# Antibody substitutions against a cyanobacterial propeller-domain protein

The surface this antibody covers is a patch of loops that mixes charged, polar and nonpolar side chains. It belongs to a two-component regulator propeller domain-containing protein from Cyanophyceae, and the sequence used here may be a single domain. All structures and binding effects below are computed estimates that only experiments could confirm.

Target: MRSLLAINRDESEQVWVGTSQGLYIGNVDNWELIPELENRVITALVWDRNNSSLWVGTDRGLFCLLSQGNSWKINEFNIHNSGLGANRVTALTISTGEHKETKLWVGTPSGLSCYTY

Starting antibody Fv: VH: EVQLQESGPSLVKPSQTLSLTCSVTGDFGTKYNWSWIRKFPGNKLEYMGYINSNEGTYYHPSLKSRISITRDTSKNQYYLQLNSVTTEDTATYYCARYPDDYWGQGTSVTVSS VL: DIVLTQSPATLSVTPGDSVSLSCRASQSVYDELHWYQQKSHESPRLLIKYAKTLQSGIPSRFSGSGSGTDFTLSINSVETEDFGMYFCQQNSTLPLTFGGGTKLEIK

Folding the sequences together gives this model.
Amino acid sequence: MRSLLAINRDESEQVWVGTSQGLYIGNVDNWELIPELENRVITALVWDRNNSSLWVGTDRGLFCLLSQGNSWKINEFNIHNSGLGANRVTALTISTGEHKETKLWVGTPSGLSCYTY
Amino acid sequence: EVQLQESGPSLVKPSQTLSLTCSVTGDFGTKYNWSWIRKFPGNKLEYMGYINSNEGTYYHPSLKSRISITRDTSKNQYYLQLNSVTTEDTATYYCARYPDDYWGQGTSVTVSS
Amino acid sequence: DIVLTQSPATLSVTPGDSVSLSCRASQSVYDELHWYQQKSHESPRLLIKYAKTLQSGIPSRFSGSGSGTDFTLSINSVETEDFGMYFCQQNSTLPLTFGGGTKLEIK
């Protein structure tokens, strides 16, 4: 177990667990693997409340899980389709600017990037 | 059903600019990276760089001061420009669509006085 | 830069033999390792992507294995059309790098 994130949604607590073998979502009783992230080492998790999305750093790409009702739209970001210098993400955090803009900070072995959205 | 074809000069003098064109038949879609790769004498391959769907570019650090990759979607073409060439830039140049397995046939470029 | 070291540099075999080609990375590239074949006077052709996934249209006698730093391309019962150069290429970290190649030639 490498990372843990709890959010409250629809009157229930959702817990996200990042492991060396993928990403799980669940509650006290039930856990479900996110198939698209199976066998990836999850290195960072951060929740973007304003966009109802989960940012997931892995050893092989950065992922955004966008909430769509009872499911998730999953977008992958990597060295080929983004400004990432390496597919290994080592750290993630979110900050809010003075104009309420969201900034995603991404650490990789190649350096630190900031994405405003 | 995608085809790529390189075109340009086969001989360039030192200090000049090498300009190559990749013409694409078929899907010149915006979801791909449009790459240039070169193969030196002795079979060494170098990934030079690409241009992506948002006209973002990546260039190999050793080439960053001299390389430019651009595209013209109206012509289904993308281009390599390499400034200030030397004899060490002598190679076969390939264009390729990445991540898929579509490569041009390659064009041999010699840099010589 | 991630250095990919291929061995052997040359492999001489008789058609029908089974062979293994090695690619070793200077640091982990996880499963982001691709194999290409290049015959004389041809462009490279993708054989295996993500270490183990056979590209569409490639004969099943080709297979890939490994993860992390050590990777193998295997050819079961080499055919005369298989002679040529084989390159590994990592897709984990920029700059993208290729191995030095293994020449597969007829004995």

Residues are numbered sequentially along each chain, not by an antibody scheme. Each variant is built on the current lead and compared with it. The first lead is the starting antibody, which has no reliably modelled position on the target.

## Light-chain Thr93→Lys

Thr93→Lys weakens predicted affinity for the target. It puts a long, positively charged side chain into CDR-L3, but neither version docks convincingly, so no particular contact can be blamed.

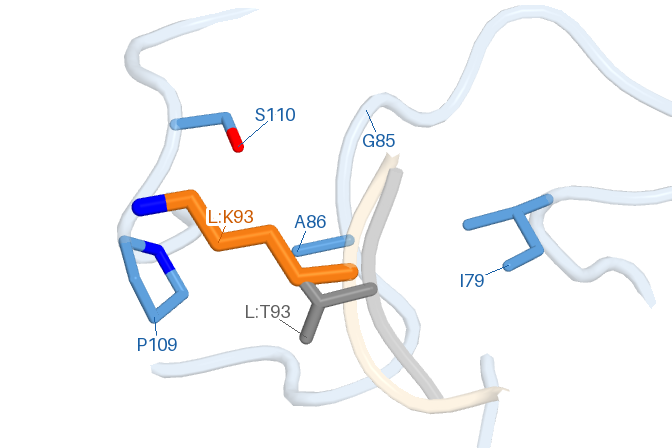
Light-chain Thr93→Lys with target Ala86, Pro109 and Ser110, showing the old side chain in gray, the new one in orange and target residues in blue. Here and below, any dashes link polar atoms that lie close in one sampled model; the text counts only contacts that most of the models share.

## Light-chain Tyr30→Arg and Glu32→Trp

For this variant, computed affinity is lower than the current lead's. CDR-L1 becomes more positive and gains a bulky ring. The binding geometry stays uncertain, and the two effects cannot be separated.

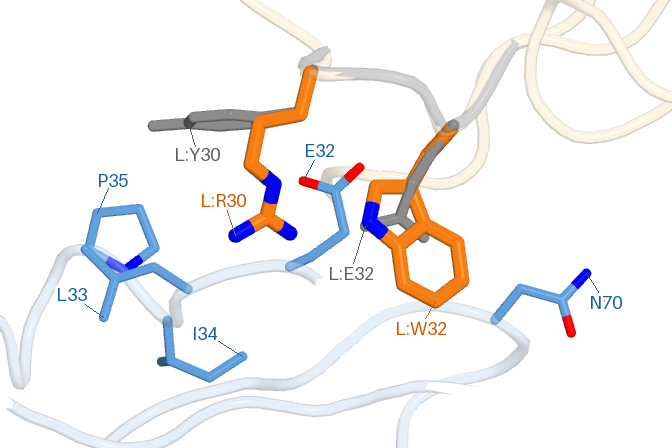
Light-chain Tyr30→Arg and Glu32→Trp with target Glu32, Leu33, Ile34, Pro35 and Asn70, the old binder laid onto the new pose.

## Light-chain Asn91→Phe

According to the prediction, Asn91→Phe binds worse than the current lead. A hydrophobic ring replaces a polar amide in CDR-L3, with no dependable structure to explain the decline.

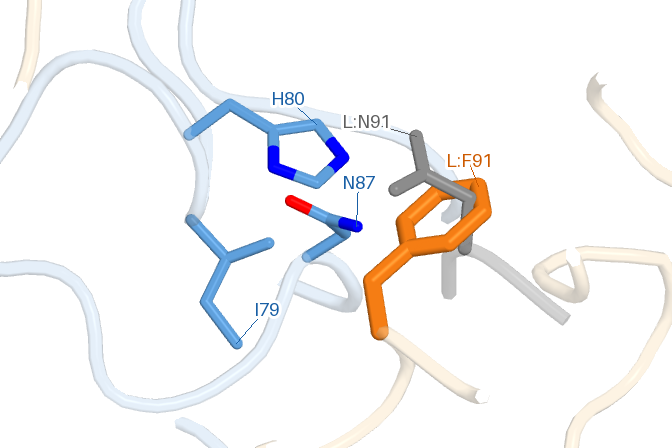
Light-chain Asn91→Phe with target Ile79, His80 and Asn87.

## Light-chain Leu96→Tyr

Leu96→Tyr reduces modelled affinity. Tyrosine adds bulk and a hydroxyl near the end of CDR-L3, but the antibody's placement remains unresolved. The starting sequence is still the lead.

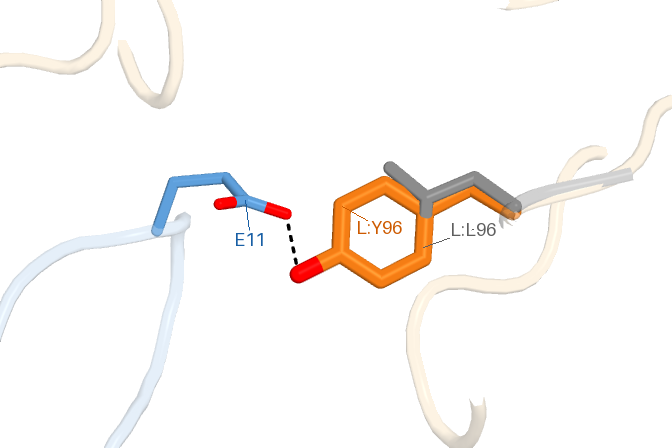
Light-chain Leu96→Tyr with target Glu11, the old binder laid onto the new pose.

## Heavy-chain Asn33→Ser

Predicted affinity is higher for Asn33→Ser than for the current lead. The antibody now adopts a credible pose, in which this CDR-H1 serine hydrogen-bonds to target His80 and rests against it. The shorter side chain may let the histidine come close while still offering a polar partner. This variant becomes the lead.

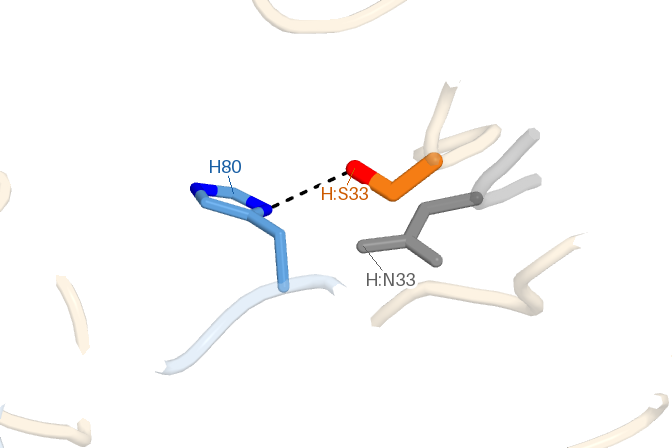
Heavy-chain Asn33→Ser with target His80.

## Light-chain Tyr30→Thr

Tyr30→Thr is expected to bind better than the current lead. The CDR-L1 tyrosine lay against target Arg88, whereas threonine only grazes Arg88 and Asp59. Light-chain Leu94 also loses its packing against target Gly85. These thinner contacts do not explain the gain, but Thr30 is carried forward.

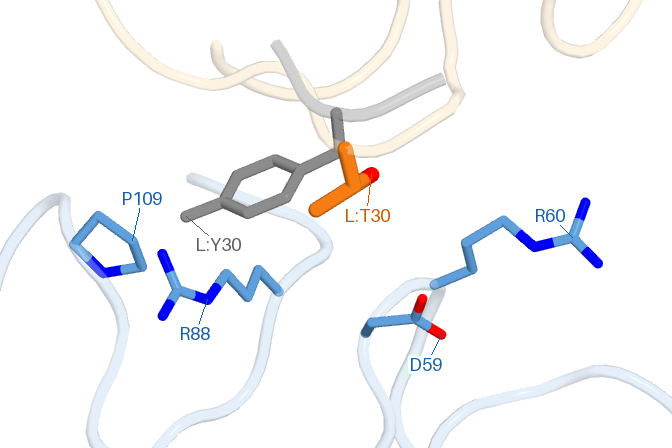
Light-chain Tyr30→Thr with target Asp59, Arg60, Arg88 and Pro109.

## Light-chain Asn91→Ser

Asn91→Ser lowers predicted affinity. Serine keeps the backbone hydrogen bond to target Asn87 but lacks the asparagine's bond to target His80. Although light-chain Leu94 regains target Gly85, heavy-chain Tyr50 leaves target Ile79 and light-chain Tyr50 leaves target Arg60. The cost may be spread across the interface.

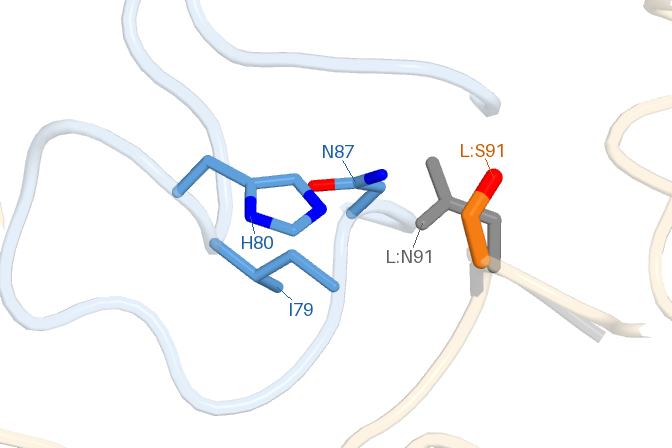
Light-chain Asn91→Ser with target Ile79, His80 and Asn87.

## Light-chain Leu94→Arg

With Leu94→Arg, computed affinity falls below the current lead's. This CDR-L3 leucine packed against target Ile79. Arginine instead hydrogen-bonds to the target backbone at Ile79 and Ser82, and lies against Gly85 while keeping the main-chain bond to it. Heavy-chain and light-chain Tyr50 lose the same contacts as in the previous variant. The new polar bonds apparently do not make up for lost hydrophobic packing.

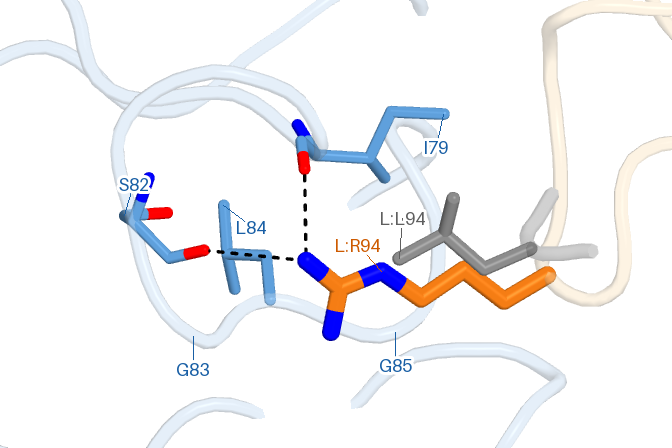
Light-chain Leu94→Arg with target Ile79, Ser82 and Gly85.

## Light-chain Leu94→Phe

The prediction has Leu94→Phe binding far worse than the current lead. The main-chain bond to target Gly85 survives, and heavy-chain Tyr58 gains a bond to the backbone of target Ser82. However, the ring does not reproduce leucine's packing on target Ile79, and the same Tyr50 contacts disappear. Shape seems to matter here as well as hydrophobicity.

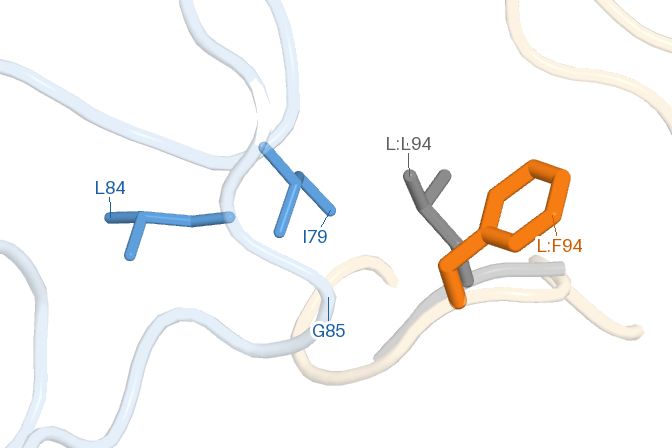
Light-chain Leu94→Phe with target Ile79, Leu84 and Gly85.

## Light-chain Asn91→Asp and Ser92→Phe

This pair sharply weakens modelled affinity. Aspartate retains the bonds to target His80 and Asn87 and packs against His80, but phenylalanine loses serine's main-chain bond to Asn87. Heavy-chain Ser33 shifts its bond to the backbone of His80, and heavy-chain Tyr50 trades target Ile79 for Asn81. Bulk at position 92 may disturb the fit, though the added charge could also contribute.

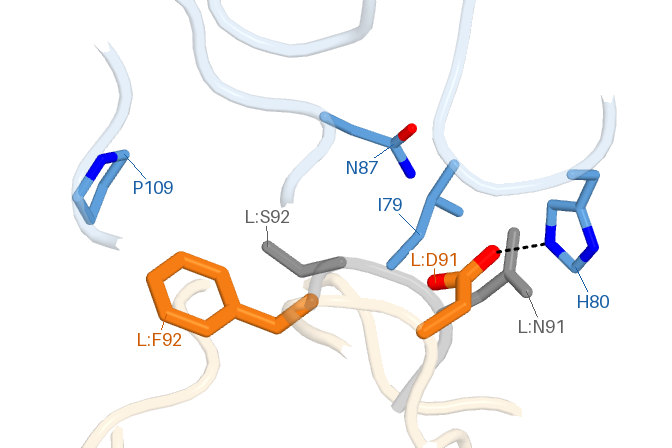
Light-chain Asn91→Asp and Ser92→Phe with target Ile79, His80 and Asn87.

## Light-chain Ser92→Ala

Predicted affinity for Ser92→Ala is similar to the current lead's. Alanine makes the same backbone-to-backbone hydrogen bond with target Asn87, suggesting that the serine hydroxyl is dispensable. The lead keeps Ser92.

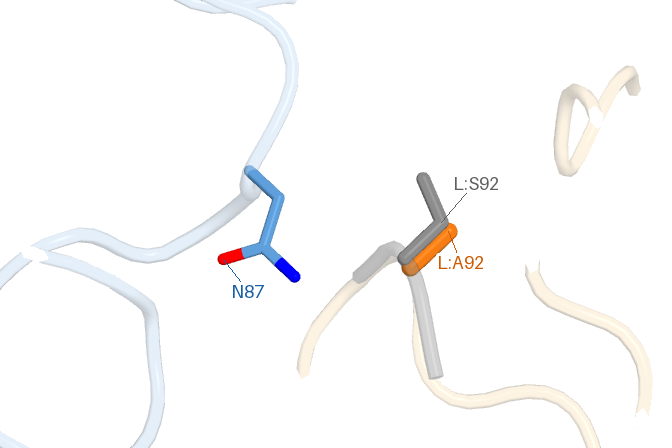
Light-chain Ser92→Ala with target Asn87.

## Light-chain Thr30→Tyr and Leu94→Phe

This variant is predicted to bind much worse than the current lead. It gives up Thr30's slight contact and Leu94's hold on target Ile79 and Gly85, with no trustworthy pose to replace them. That agrees with the earlier single substitutions, which favored threonine and leucine over these rings.

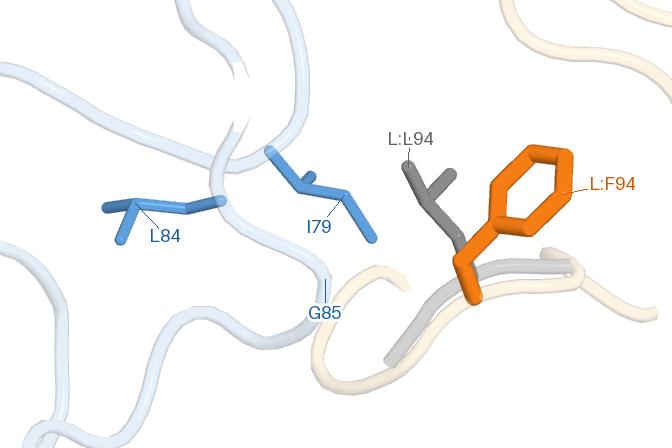
Light-chain Leu94→Phe with target Ile79, Leu84 and Gly85.

## Light-chain Asn91→Tyr

Asn91→Tyr decreases computed affinity. Tyrosine packs against target His80 instead of hydrogen-bonding to it, and keeps the backbone bond to target Asn87. Light-chain Leu94 gains packing on target Gly85, while light-chain Tyr50 loses target Arg60. Together with the phenylalanine result, this suggests that aromatic rings suit position 91 poorly.

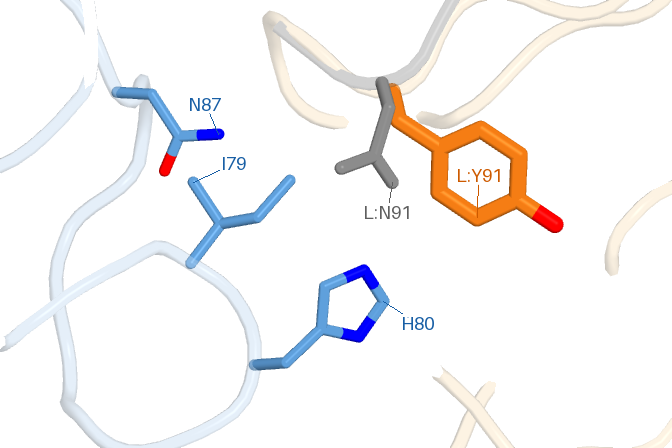
Light-chain Asn91→Tyr with target Ile79, His80 and Asn87.

## Light-chain Ser92→Pro

For Ser92→Pro, expected affinity is far lower than the current lead's. Serine's backbone bonded to that of target Asn87, whereas the proline variant has no reliable pose. Proline restricts the main chain and lacks an amide hydrogen, either of which could disrupt this pairing.

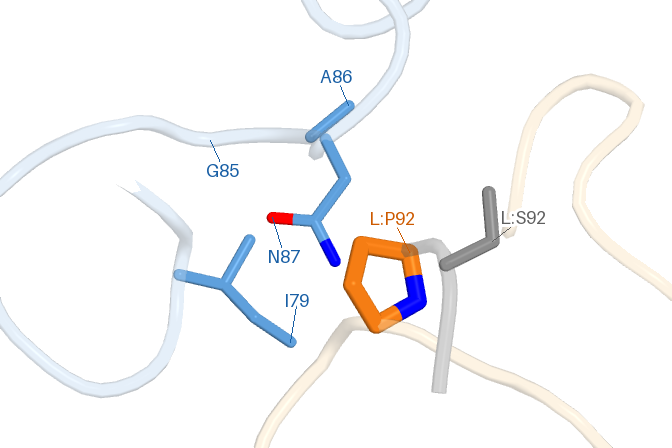
Light-chain Ser92→Pro with target Ala86 and Asn87.

## Light-chain Asn91→Leu and Thr93→Met

According to the prediction, this variant binds better than the current lead. Thr93 packed only against target Ala86, while the longer, flexible methionine also reaches target Pro109 and Ser110. Leu91 keeps the backbone bond to target Asn87 but gives up the bond to His80, and light-chain Tyr50 loses target Arg60. Methionine's wider packing plausibly helps, but neither substitution is tested alone. Both enter the lead.

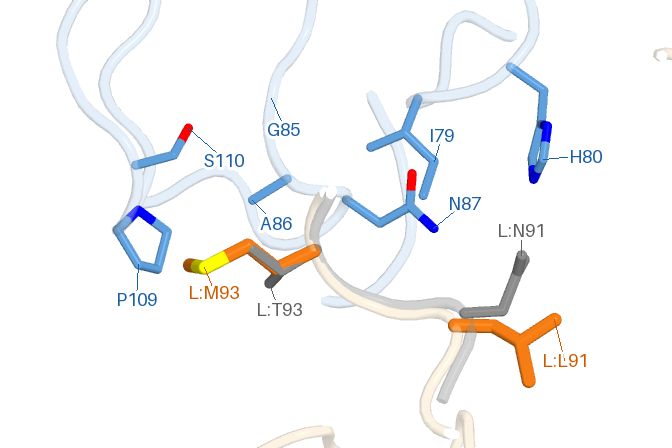
Light-chain Asn91→Leu and Thr93→Met with target His80, Ala86, Asn87, Pro109 and Ser110.

## Light-chain Ser92→Ile

Ser92→Ile greatly weakens predicted affinity. Isoleucine preserves the main-chain bond to target Asn87 and adds packing against it. However, light-chain Glu32 loses its own packing on Asn87, and light-chain Met93 loses target Ser110. The branched side chain probably crowds its neighbors.

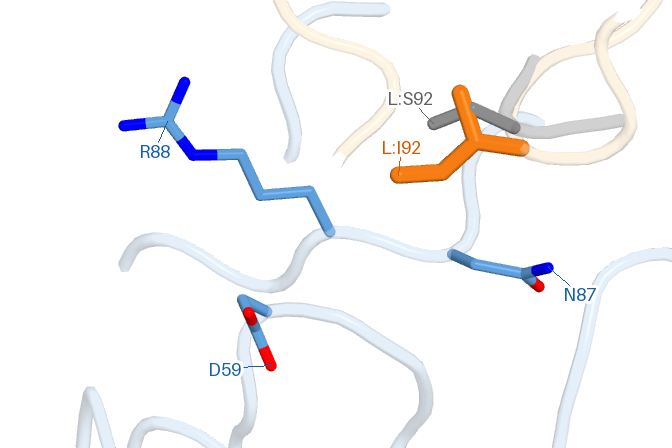
Light-chain Ser92→Ile with target Asp59, Asn87 and Arg88.

## Heavy-chain Tyr98→Phe and light-chain Leu91→Pro

Modelled affinity for this pair is lower than the current lead's. In CDR-H3, phenylalanine packs against target His80 as tyrosine did, but light-chain Pro91 loses the backbone bond to target Asn87. Light-chain Glu32 also releases Asn87, and heavy-chain Tyr50 loses its bond to the His80 backbone. Heavy-chain Pro99 gains packing on His80, and light-chain Tyr50 on target Arg60. Distortion of CDR-L3 by proline is a plausible cause, though it is not isolated.

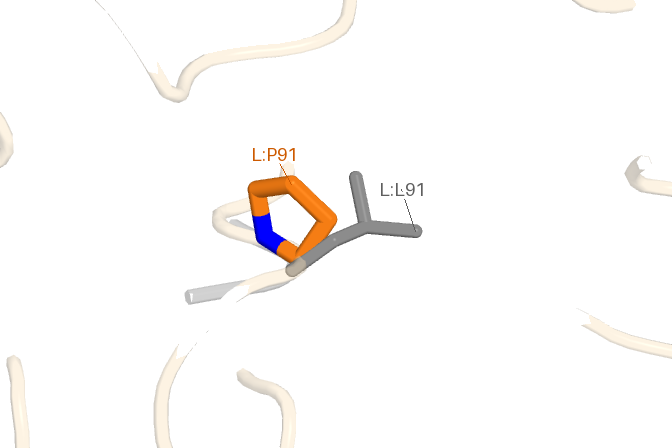
Light-chain Leu91→Pro, with no target residue near enough to be drawn.

## Light-chain Leu96→Met

Leu96→Met is predicted to bind about as well as the current lead. Methionine packs against target Ile79 and His80, which leucine only brushed. Light-chain Thr30 and Leu94 gain packing on target Arg60 and Gly85, respectively, while light-chain Met93 loses target Ser110. The extra contacts bring no clear benefit, so Leu96 stays.

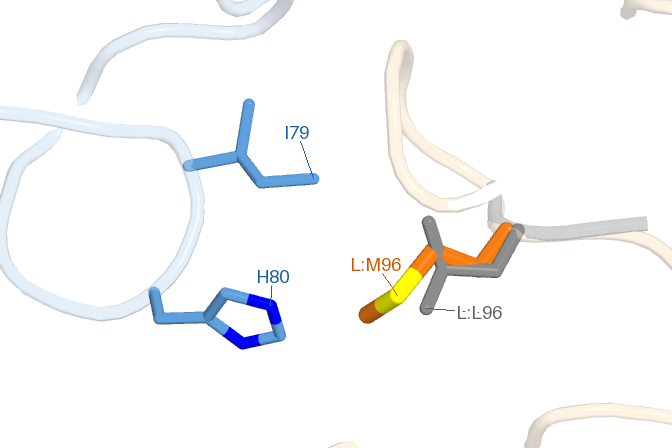
Light-chain Leu96→Met with target Ile79 and His80.

## The final antibody

The best design carries heavy-chain Asn33→Ser and light-chain Tyr30→Thr, Asn91→Leu and Thr93→Met. It is predicted to bind far better than the starting antibody, through a confidently modelled interface.

Final antibody Fv: VH: EVQLQESGPSLVKPSQTLSLTCSVTGDFGTKYSWSWIRKFPGNKLEYMGYINSNEGTYYHPSLKSRISITRDTSKNQYYLQLNSVTTEDTATYYCARYPDDYWGQGTSVTVSS VL: DIVLTQSPATLSVTPGDSVSLSCRASQSVTDELHWYQQKSHESPRLLIKYAKTLQSGIPSRFSGSGSGTDFTLSINSVETEDFGMYFCQQLSMLPLTFGGGTKLEIK

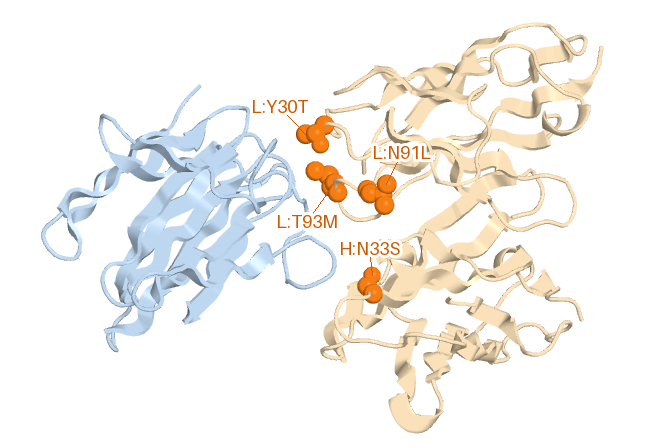
The final complex, with the target in pale blue, the antibody in pale orange and the side chains that differ from the start as orange spheres.

## What this target wants from a binder

The predictions favor surrounding target His80 with a small polar serine at heavy-chain 33, supported by the rings of heavy-chain Tyr50 and Tyr98. Heavy-chain Tyr50 and Asn52 also hydrogen-bond to the target backbone there.

Along target Gly85 to Asn87, they favor backbone hydrogen bonds from light-chain 91, 92 and 94. Position 92 does best with a small residue, serine or alanine, and position 94 with leucine against target Ile79. Leucine at 91 and methionine at 93 are favored as a pair, with methionine reaching target Pro109 and Ser110.

In the final model, light-chain Asp31 forms a salt bridge with target Arg60, and light-chain Glu32 hydrogen-bonds to target Asn87, though neither is varied alone. Threonine is preferred to tyrosine at light-chain 30.

In the light chain, the predictions argue against aromatic rings at 91, 94 and 96, bulk or proline at 92, lysine at 93 and arginine at 94. An added contact does not promise better predicted binding, especially when neighboring residues lose theirs.